How does a small protein hold on to a site that is both greasy and polar? On this target, (S)-2-haloacid dehalogenase 4A from Pseudomonadota, strands offer backbone hydrogen bonds among hydrophobic side chains, while nearby loops carry charges. The starting binder, a 92-residue miniprotein, lays its first strand between target strands.

Target: MAEPRLAPAGSVAGQRGGLARLKAGHIIATLSNGNTSLLLNMAKYAGLPWDAILGAEAAQAYKPMPQAYLRTAELLDLPPERICLVAAHNGDLAAARRCGFKTAFITRPREFGPNQQTDLLAEQDWDWVARDLVELAGILGC

Starting binder: GRAILVEILFREFFLELAKDIDDEEIREKVVDLLAYVGEKQDETGDEEYAVELAVEKLRGAPDDVQRAFIKIAEKLFRNKQFRHILDFLRRR

In silico complex, binder last:
């Protein structure tokens, strides 16, 4: 019997699979400057298994303001050191790290368009670096 | 236990939203523009500036690209960023 084919790891289906694995051992949530309604519509459309939709509206502050990260930690009732931000922006990770978060960089060289000139590679020694959420789940033992 | 927070990776979601646009070139152009707007908003924290950049790029695009953008933006319906872009395009 042939193994079922897996969706490409960076696709929506691959991201859904990576999130499901991460969810088995972690609380998973969004942390985005996008509006809550946008994040909810995307999650519902793509079947993403978030435990919570968090972001700028919930924190009442936009990233990279420290309040965006620290208020989110308060909402989760977790110390920042127990929270990992996964992002494709080095600036976002730097701001989160200054607040005490762990950091995981996901490489997305075309996330912002074909002429992307920034965030092509990890710019610091982040706690983890992965190509996608599936690889990150593997690195974290999920 | 531990929490993992994820910045939304908009490009893949926009590709999924746009999957019913038959013309691949149009689909990719609209998705690239949406991702560009997201990048500028995150980079600057300035939604209005990001909207102005998006409108500039759209005005130079063929009508079918503009119409496809409107259809995707309408699927996202209540987002302030896309509402501002839609209002600007409709005044033309």
């Amino acid at each position: 019997m042939a193994e079922p084919r897996l969706a490409p790891a960076g696709s929506v289906a691959g991201q859904r699979g990576g999130l499901a694995r991460l969810k088995a051992g972690h609380i998973i949530a969004t942390l985005s400057n996008g509006n809550t309604s946008l994040l909810l519509n995307m999650a519902k459309y793509a079947g993403l298994p978030w435990d919570a939709i968090l972001g700028a509206e919930a924190a009442q502050a936009y990233k990279p303001m420290p309040q965006a990260y620290l208020r989110t930690a308060e909402l989760l009732d977790l110390p920042p050191e127990r929270i990992c931000l996964v992002a494709a922006h080095n600036g976002d990770l730097a701001a989160a790290r200054r607040c005490g978060f762990k950091t995981a960089f996901i490489t997305r060289p075309r996330e912002f368009g074909p002429n992307q000139q920034t965030d092509l590679l990890a710019e610091q020694d982040w706690d983890w670096v992965a190509r996608d959420l599936v690889e990150l789940a593997g690195i974290l033992g999920c | 236990g531990r929490a993992i927070l994820v910045e939304i990776l908009f490009r893949e979601f926009f590709l999924e939203l746009a999957k019913d646009i038959d013309d691949e070139e149009i689909r990719e152009k609209v998705v690239d523009l949406l991702a560009y707007v997201g990048e500028k908003q995150d980079e600057t924290g300035d939604e209005e500036y990001a909207v102005e950049l998006a409108v500039e790029k759209l005005r130079g695009a063929p009508d079918d690209v503009q119409r496809a953008f409107i259809k995707i933006a309408e699927k996202l319906f209540r987002n302030k960023q896309f509402r501002h872009i839609l209002d600007f395009l409709r005044r033309r």

All structures and outcomes here are computed predictions, untested by experiment. Each trial edits the best design so far and is compared with it.

## Trial 1: Binder positions 32 and 39

With p.Asp32Tyr and p.Glu39Met in the second helix, the prediction is essentially unchanged. Tyr32 trades the target's Pro114 for Phe112 and Gly113, while Met39 touches Phe112 as glutamate did. Neither edit is kept.

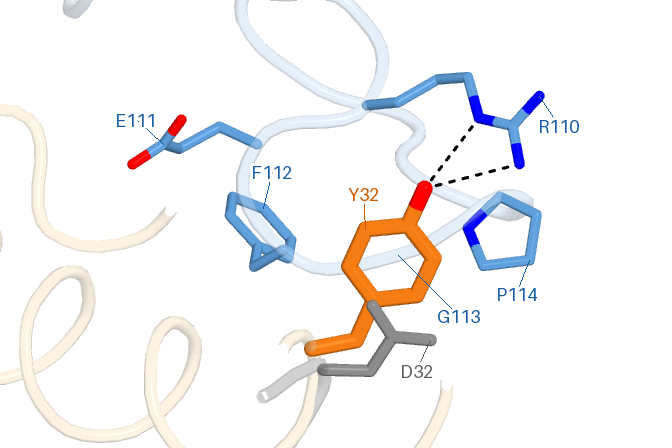
p.Asp32Tyr beside target Arg110 to Pro114, with the old side chain gray, the new one orange and target residues blue. Dashes in these pictures mark polar contacts in a single prediction; some don't hold up in repeat predictions, and the text doesn't count them.

## Trial 2: Binder positions 5 and 16

The calculation disfavors p.Leu5Trp with p.Glu16Leu, and both are dropped. Leu5 sits among the target's Ala29, Leu31, Leu76, Ile83 and Phe101, and Glu16 meets target Val12. The variant cannot be placed reliably, so its contacts are unknown, but tryptophan may be too bulky for that pocket.

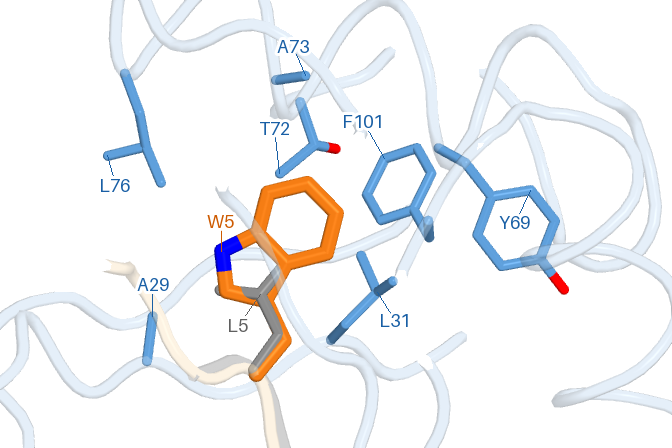
p.Leu5Trp among target Ala29, Leu31, Leu76 and Phe101.

## Trial 3: Binder position 5

Alone, p.Leu5Ala has a neutral predicted effect and is not kept. Alanine touches only Leu31 of the target pocket but preserves the backbone hydrogen bonds to target Cys84 and Val86. Strand pairing may matter more here than filling the space.

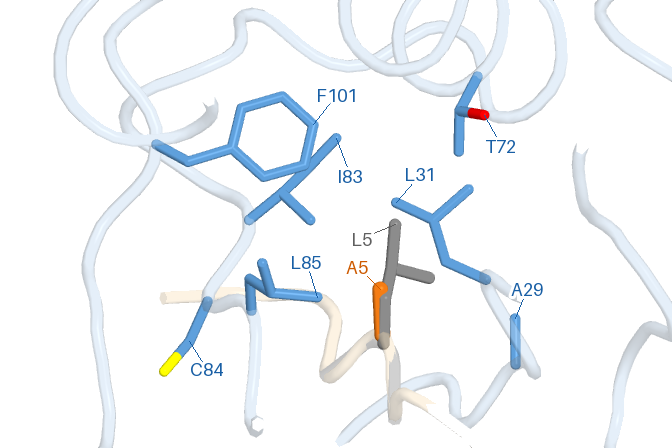
p.Leu5Ala near target Ala29, Leu31 and Cys84.

## Trial 4: Binder positions 8, 9, 11 and 16

Together, p.Ile8Gln, p.Leu9Tyr, p.Arg11Lys and p.Glu16Leu leave the modelled interface about level, and none is retained. Gln8 loses the target's Thr30 and Trp50 but gains a backbone hydrogen bond to Arg108. Tyr9 adds target Gln15 and Glu111, Lys11 bonds to the target's Arg110 backbone, and Leu16 reaches target Tyr45. Tolerance of Leu16 here points toward tryptophan as the trouble in trial 2.

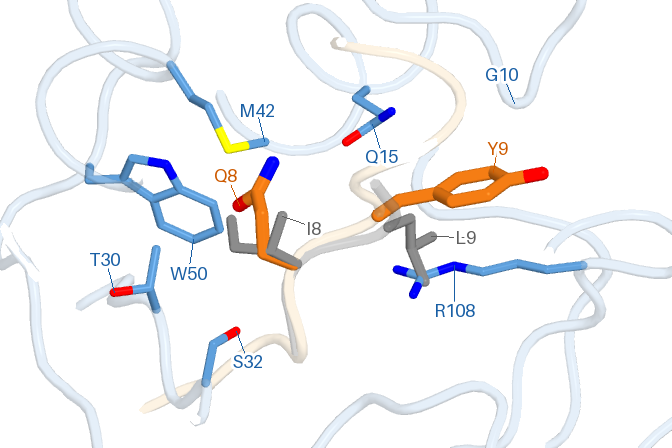
p.Ile8Gln and p.Leu9Tyr near target Gln15, Met42, Trp50 and Arg108.

## Trial 5: Binder position 4

The calculation is indifferent to p.Ile4Val, so isoleucine stays. The shorter side chain loses target Leu22, while contact with His26 and backbone pairing with target Ile27 and Ala29 survive.

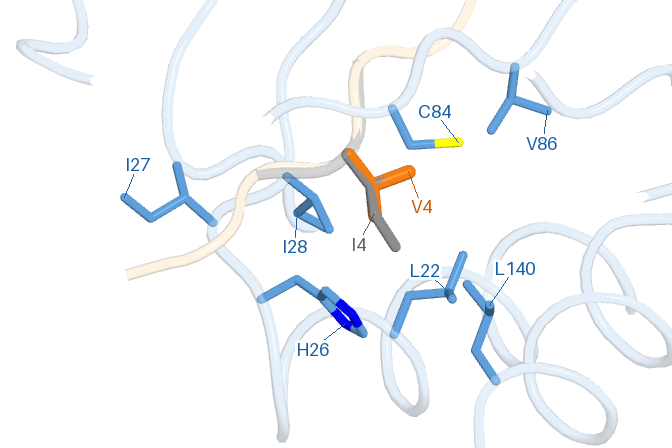
p.Ile4Val beside target Leu22, His26 and Ile27.

## Trial 6: Binder positions 12 and 39

The modelled interface improves with p.Glu12Asp and p.Glu39Asn, and both carry forward. Glu12, in the first helix, merely touched target Gly10; aspartate hydrogen-bonds to target Gln15 and forms a salt bridge with Arg108. Asn39 keeps target Phe112 and adds hydrogen bonds to Glu111, which a negative glutamate would tend to repel. Either edit could account for the gain.

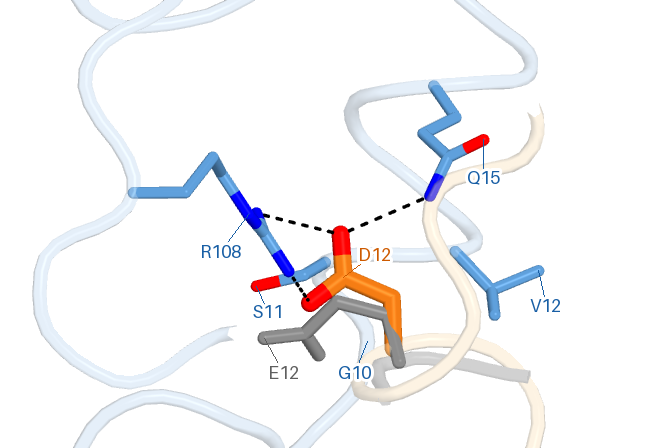
p.Glu12Asp with target Ser11, Gln15 and Arg108.

## Trial 7: Binder positions 6 and 76

The pair p.Val6Phe and p.Leu76Met is predicted to boost binding and joins the design. On the strand, Val6 reached the target's Trp50 and Val86; phenylalanine also reaches Leu19, Leu22, Ile28 and Leu133. The binder's loop residue 76, previously without a steady partner, now meets target Asn41. Filling the hydrophobic hollow is the likelier cause, though it is not tested alone.

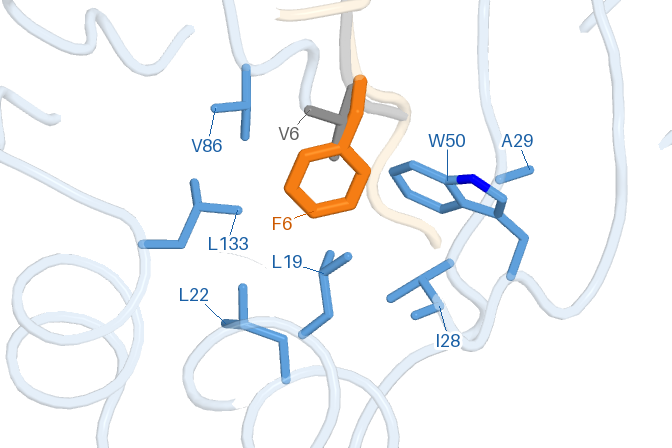
p.Val6Phe among target Leu19, Leu22, Ile28, Trp50, Val86 and Leu133.

## Trial 8: Binder positions 2 and 45

For the loop edits p.Arg2Tyr and p.Gly45Pro, the predicted effect is negative, so neither stays. Tyr2 gains target Lys102 and Trp128 but loses backbone pairing with Ile27. Pro45 touches target Tyr62 without glycine's backbone hydrogen bond to it. Binder Asp42 also loses its salt bridge to target Lys63.

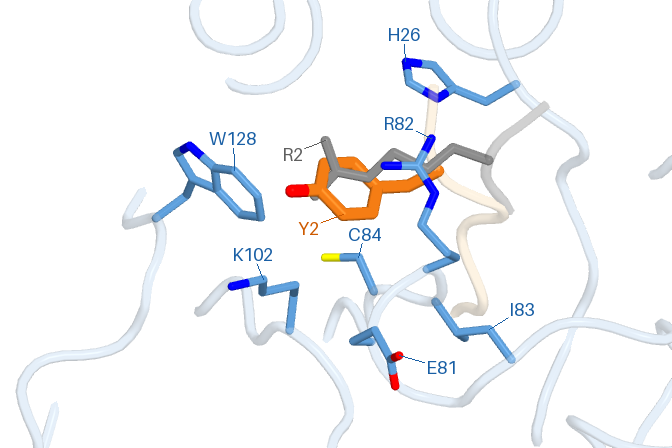
p.Arg2Tyr near target His26, Arg82, Lys102 and Trp128.

## Trial 9: Binder positions 28 and 47

Introducing p.Glu28Pro and p.Glu47Asp is expected to hurt, and both are discarded. Position 28 gives up a salt bridge with target Arg110, and the shorter Asp47 no longer hydrogen-bonds to target Asn35. Proline may also strain the second helix, where binder Asp42 again loses target Lys63.

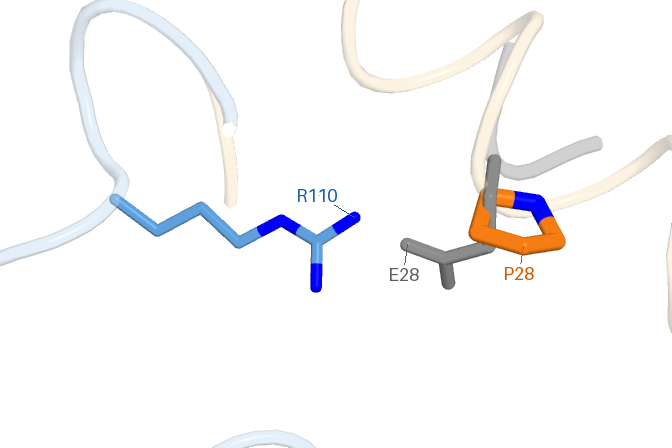
p.Glu28Pro beside target Arg110.

## Trial 10: Binder positions 41 and 45

With p.Gln41Thr and p.Gly45Ile, the modelled interface deteriorates, and the edits are set aside. Gln41 grazed the target's Asn33 to Asn35, whereas threonine has no lasting contact. Like proline, Ile45 touches target Tyr62 but forfeits the hydrogen bond, and binder Asp42 parts from target Lys63. This loop may need glycine's flexibility.

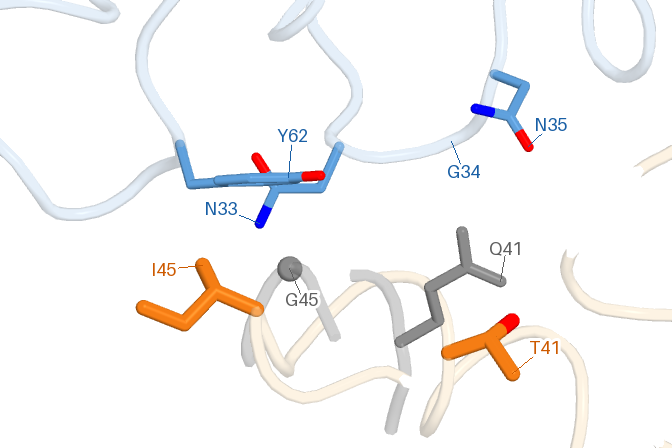
p.Gln41Thr and p.Gly45Ile near target Asn33, Gly34, Asn35 and Tyr62.

## Trial 11: Binder positions 17 and 81

Combining p.Leu17Ser and p.Gln81Glu makes little predicted difference, and neither is adopted. Serine only brushes target Tyr45, where leucine rested, and Glu81 loses faint contacts with target Asn35 and Leu38. Binder Phe13 picks up target Leu48 and Trp50, perhaps compensating.

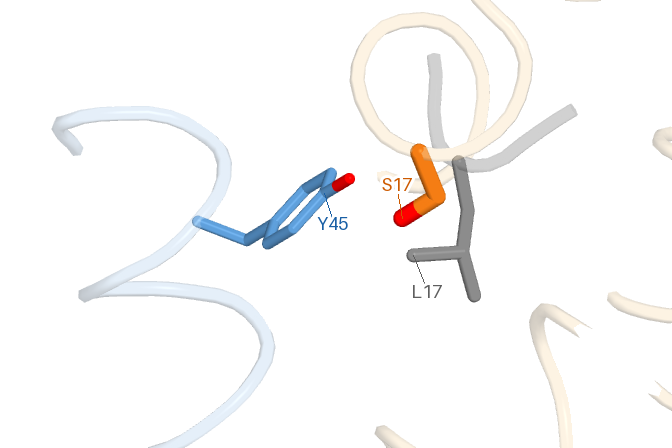
p.Leu17Ser beside target Tyr45.

## Trial 12: Binder positions 5 and 28

The prediction holds steady for p.Leu5Met with p.Glu28Arg, so the design stays as it is. Flexible methionine fits the target pocket, exchanging Phe101 for Leu54 and Thr72. Arg28 loses the salt bridge to target Arg110, suggesting that this loss alone does not explain trial 9.

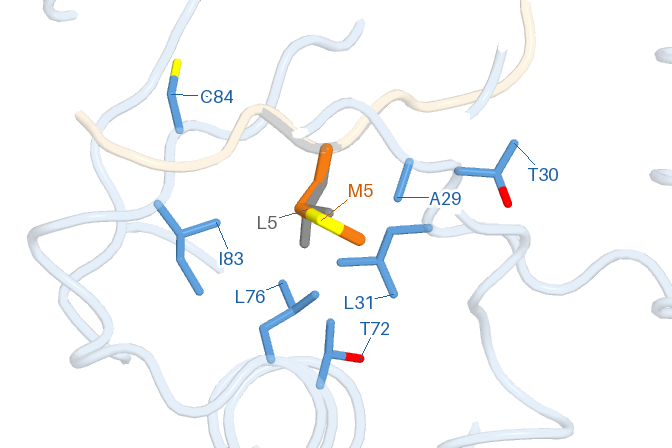
p.Leu5Met among target Ala29, Leu31, Thr72, Leu76 and Ile83.

## Trial 13: Binder positions 3 and 5

The strand edits p.Ala3Trp and p.Leu5Lys are predicted to diminish binding sharply and are rejected. Trp3 reaches beyond target Ile27 to Leu76 and Leu78, while Lys5 loses target Leu76 and Phe101. Binder Arg2 unpairs from target Ile27. Burying lysine's charge is probably costly, though crowding by tryptophan could contribute.

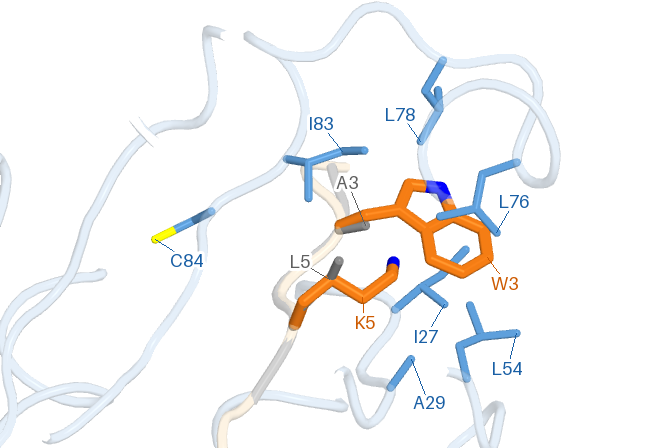
p.Leu5Lys and p.Ala3Trp near target Ile27, Ala29, Leu76, Leu78 and Ile83.

## Trial 14: Binder position 17

By itself, p.Leu17Ile is favored by the calculation and is kept. Both isomers lie against target Tyr45, so the contacts do not explain the gain.

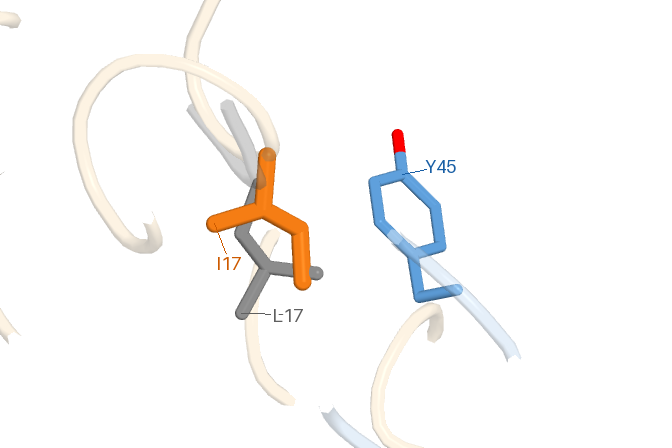
p.Leu17Ile beside target Tyr45.

## Trial 15: Binder positions 5 and 7

Pairing p.Leu5Ala with p.Glu7Asp has a negative predicted effect, and neither goes forward. Ala5 again keeps only target Leu31 in its pocket. Asp7 gains a salt bridge to target Lys63 but loses glutamate's hydrogen bonds to Ala88 and His89. Since alanine was tolerated earlier, the shortened acid is the likelier cause.

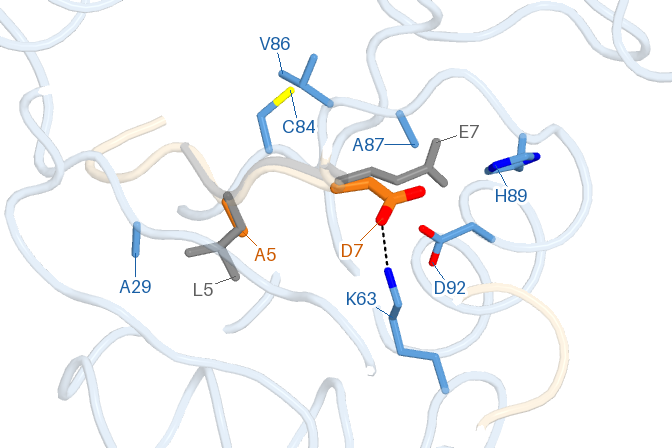
p.Glu7Asp and p.Leu5Ala near target Ala29, Lys63, Val86 and His89.

## Trial 16: Binder positions 1, 2, 42 and 80

The set p.Gly1Met, p.Arg2Asn, p.Asp42Glu and p.Lys80Arg is expected to help, and all are kept. Where glycine made only glancing contact, Met1 nestles against target His26, Cys84, Trp128 and Leu140. Asn2 replaces a like-charge encounter with target Arg82 by a hydrogen bond. Glu42 keeps aspartate's polar bonds and reaches target His89. Arg80, unlike the unengaged lysine, touches target Asn35 and forms a salt bridge with Glu57. Their separate contributions are unknown.

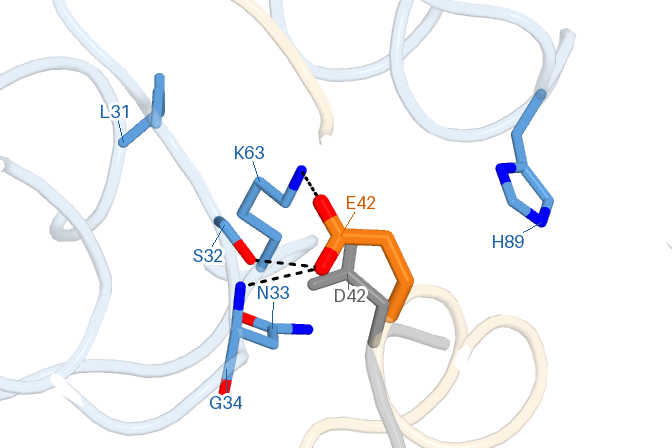
p.Asp42Glu near target Ser32, Asn33, Lys63 and His89.

## What the predictions favor

The best design overall combines the edits of trials 6, 7, 14 and 16. The calculation favors it by a wide margin over the start and models its interface confidently.

Final binder: MNAILFEILFRDFFLEIAKDIDDEEIREKVVDLLAYVGNKQEETGDEEYAVELAVEKLRGAPDDVQRAFIKIAEKMFRNRQFRHILDFLRRR

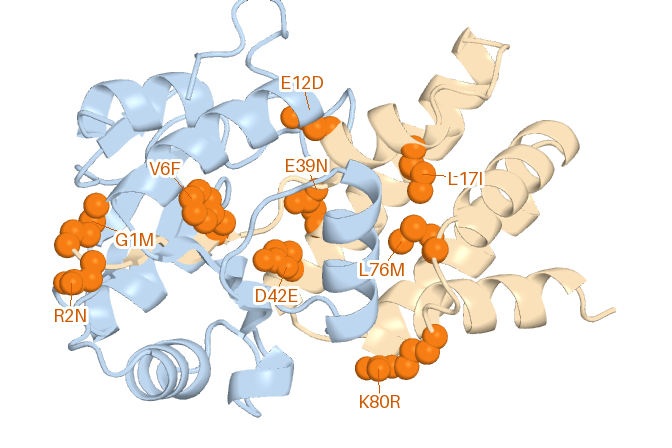
The final complex, with the target pale blue, the binder pale orange and side chains that differ from the start as orange spheres.

The predictions favor a binder whose residues 2 to 7 pair with the target backbone on both sides. Hydrophobic side chains suit positions 1 and 4 to 6, notably an aromatic ring at 6 facing target Trp50. Position 5 accepts alanine, leucine or methionine, and isoleucine is preferred over leucine at 17.

Around that strand, the favored designs match polar partners: binder Glu7 with target His89, Asp12 with target Arg108, Asn39 with target Glu111, Glu42 with target Lys63 and Arg80 with target Glu57, plus neutral Asn2 beside target Arg82.

The calculations argue against tryptophan or lysine at binder position 5, tryptophan at 3, a shorter acid at 7, proline at 28 and replacing Gly45. Each was tried alongside another edit, so these cautions remain inferences.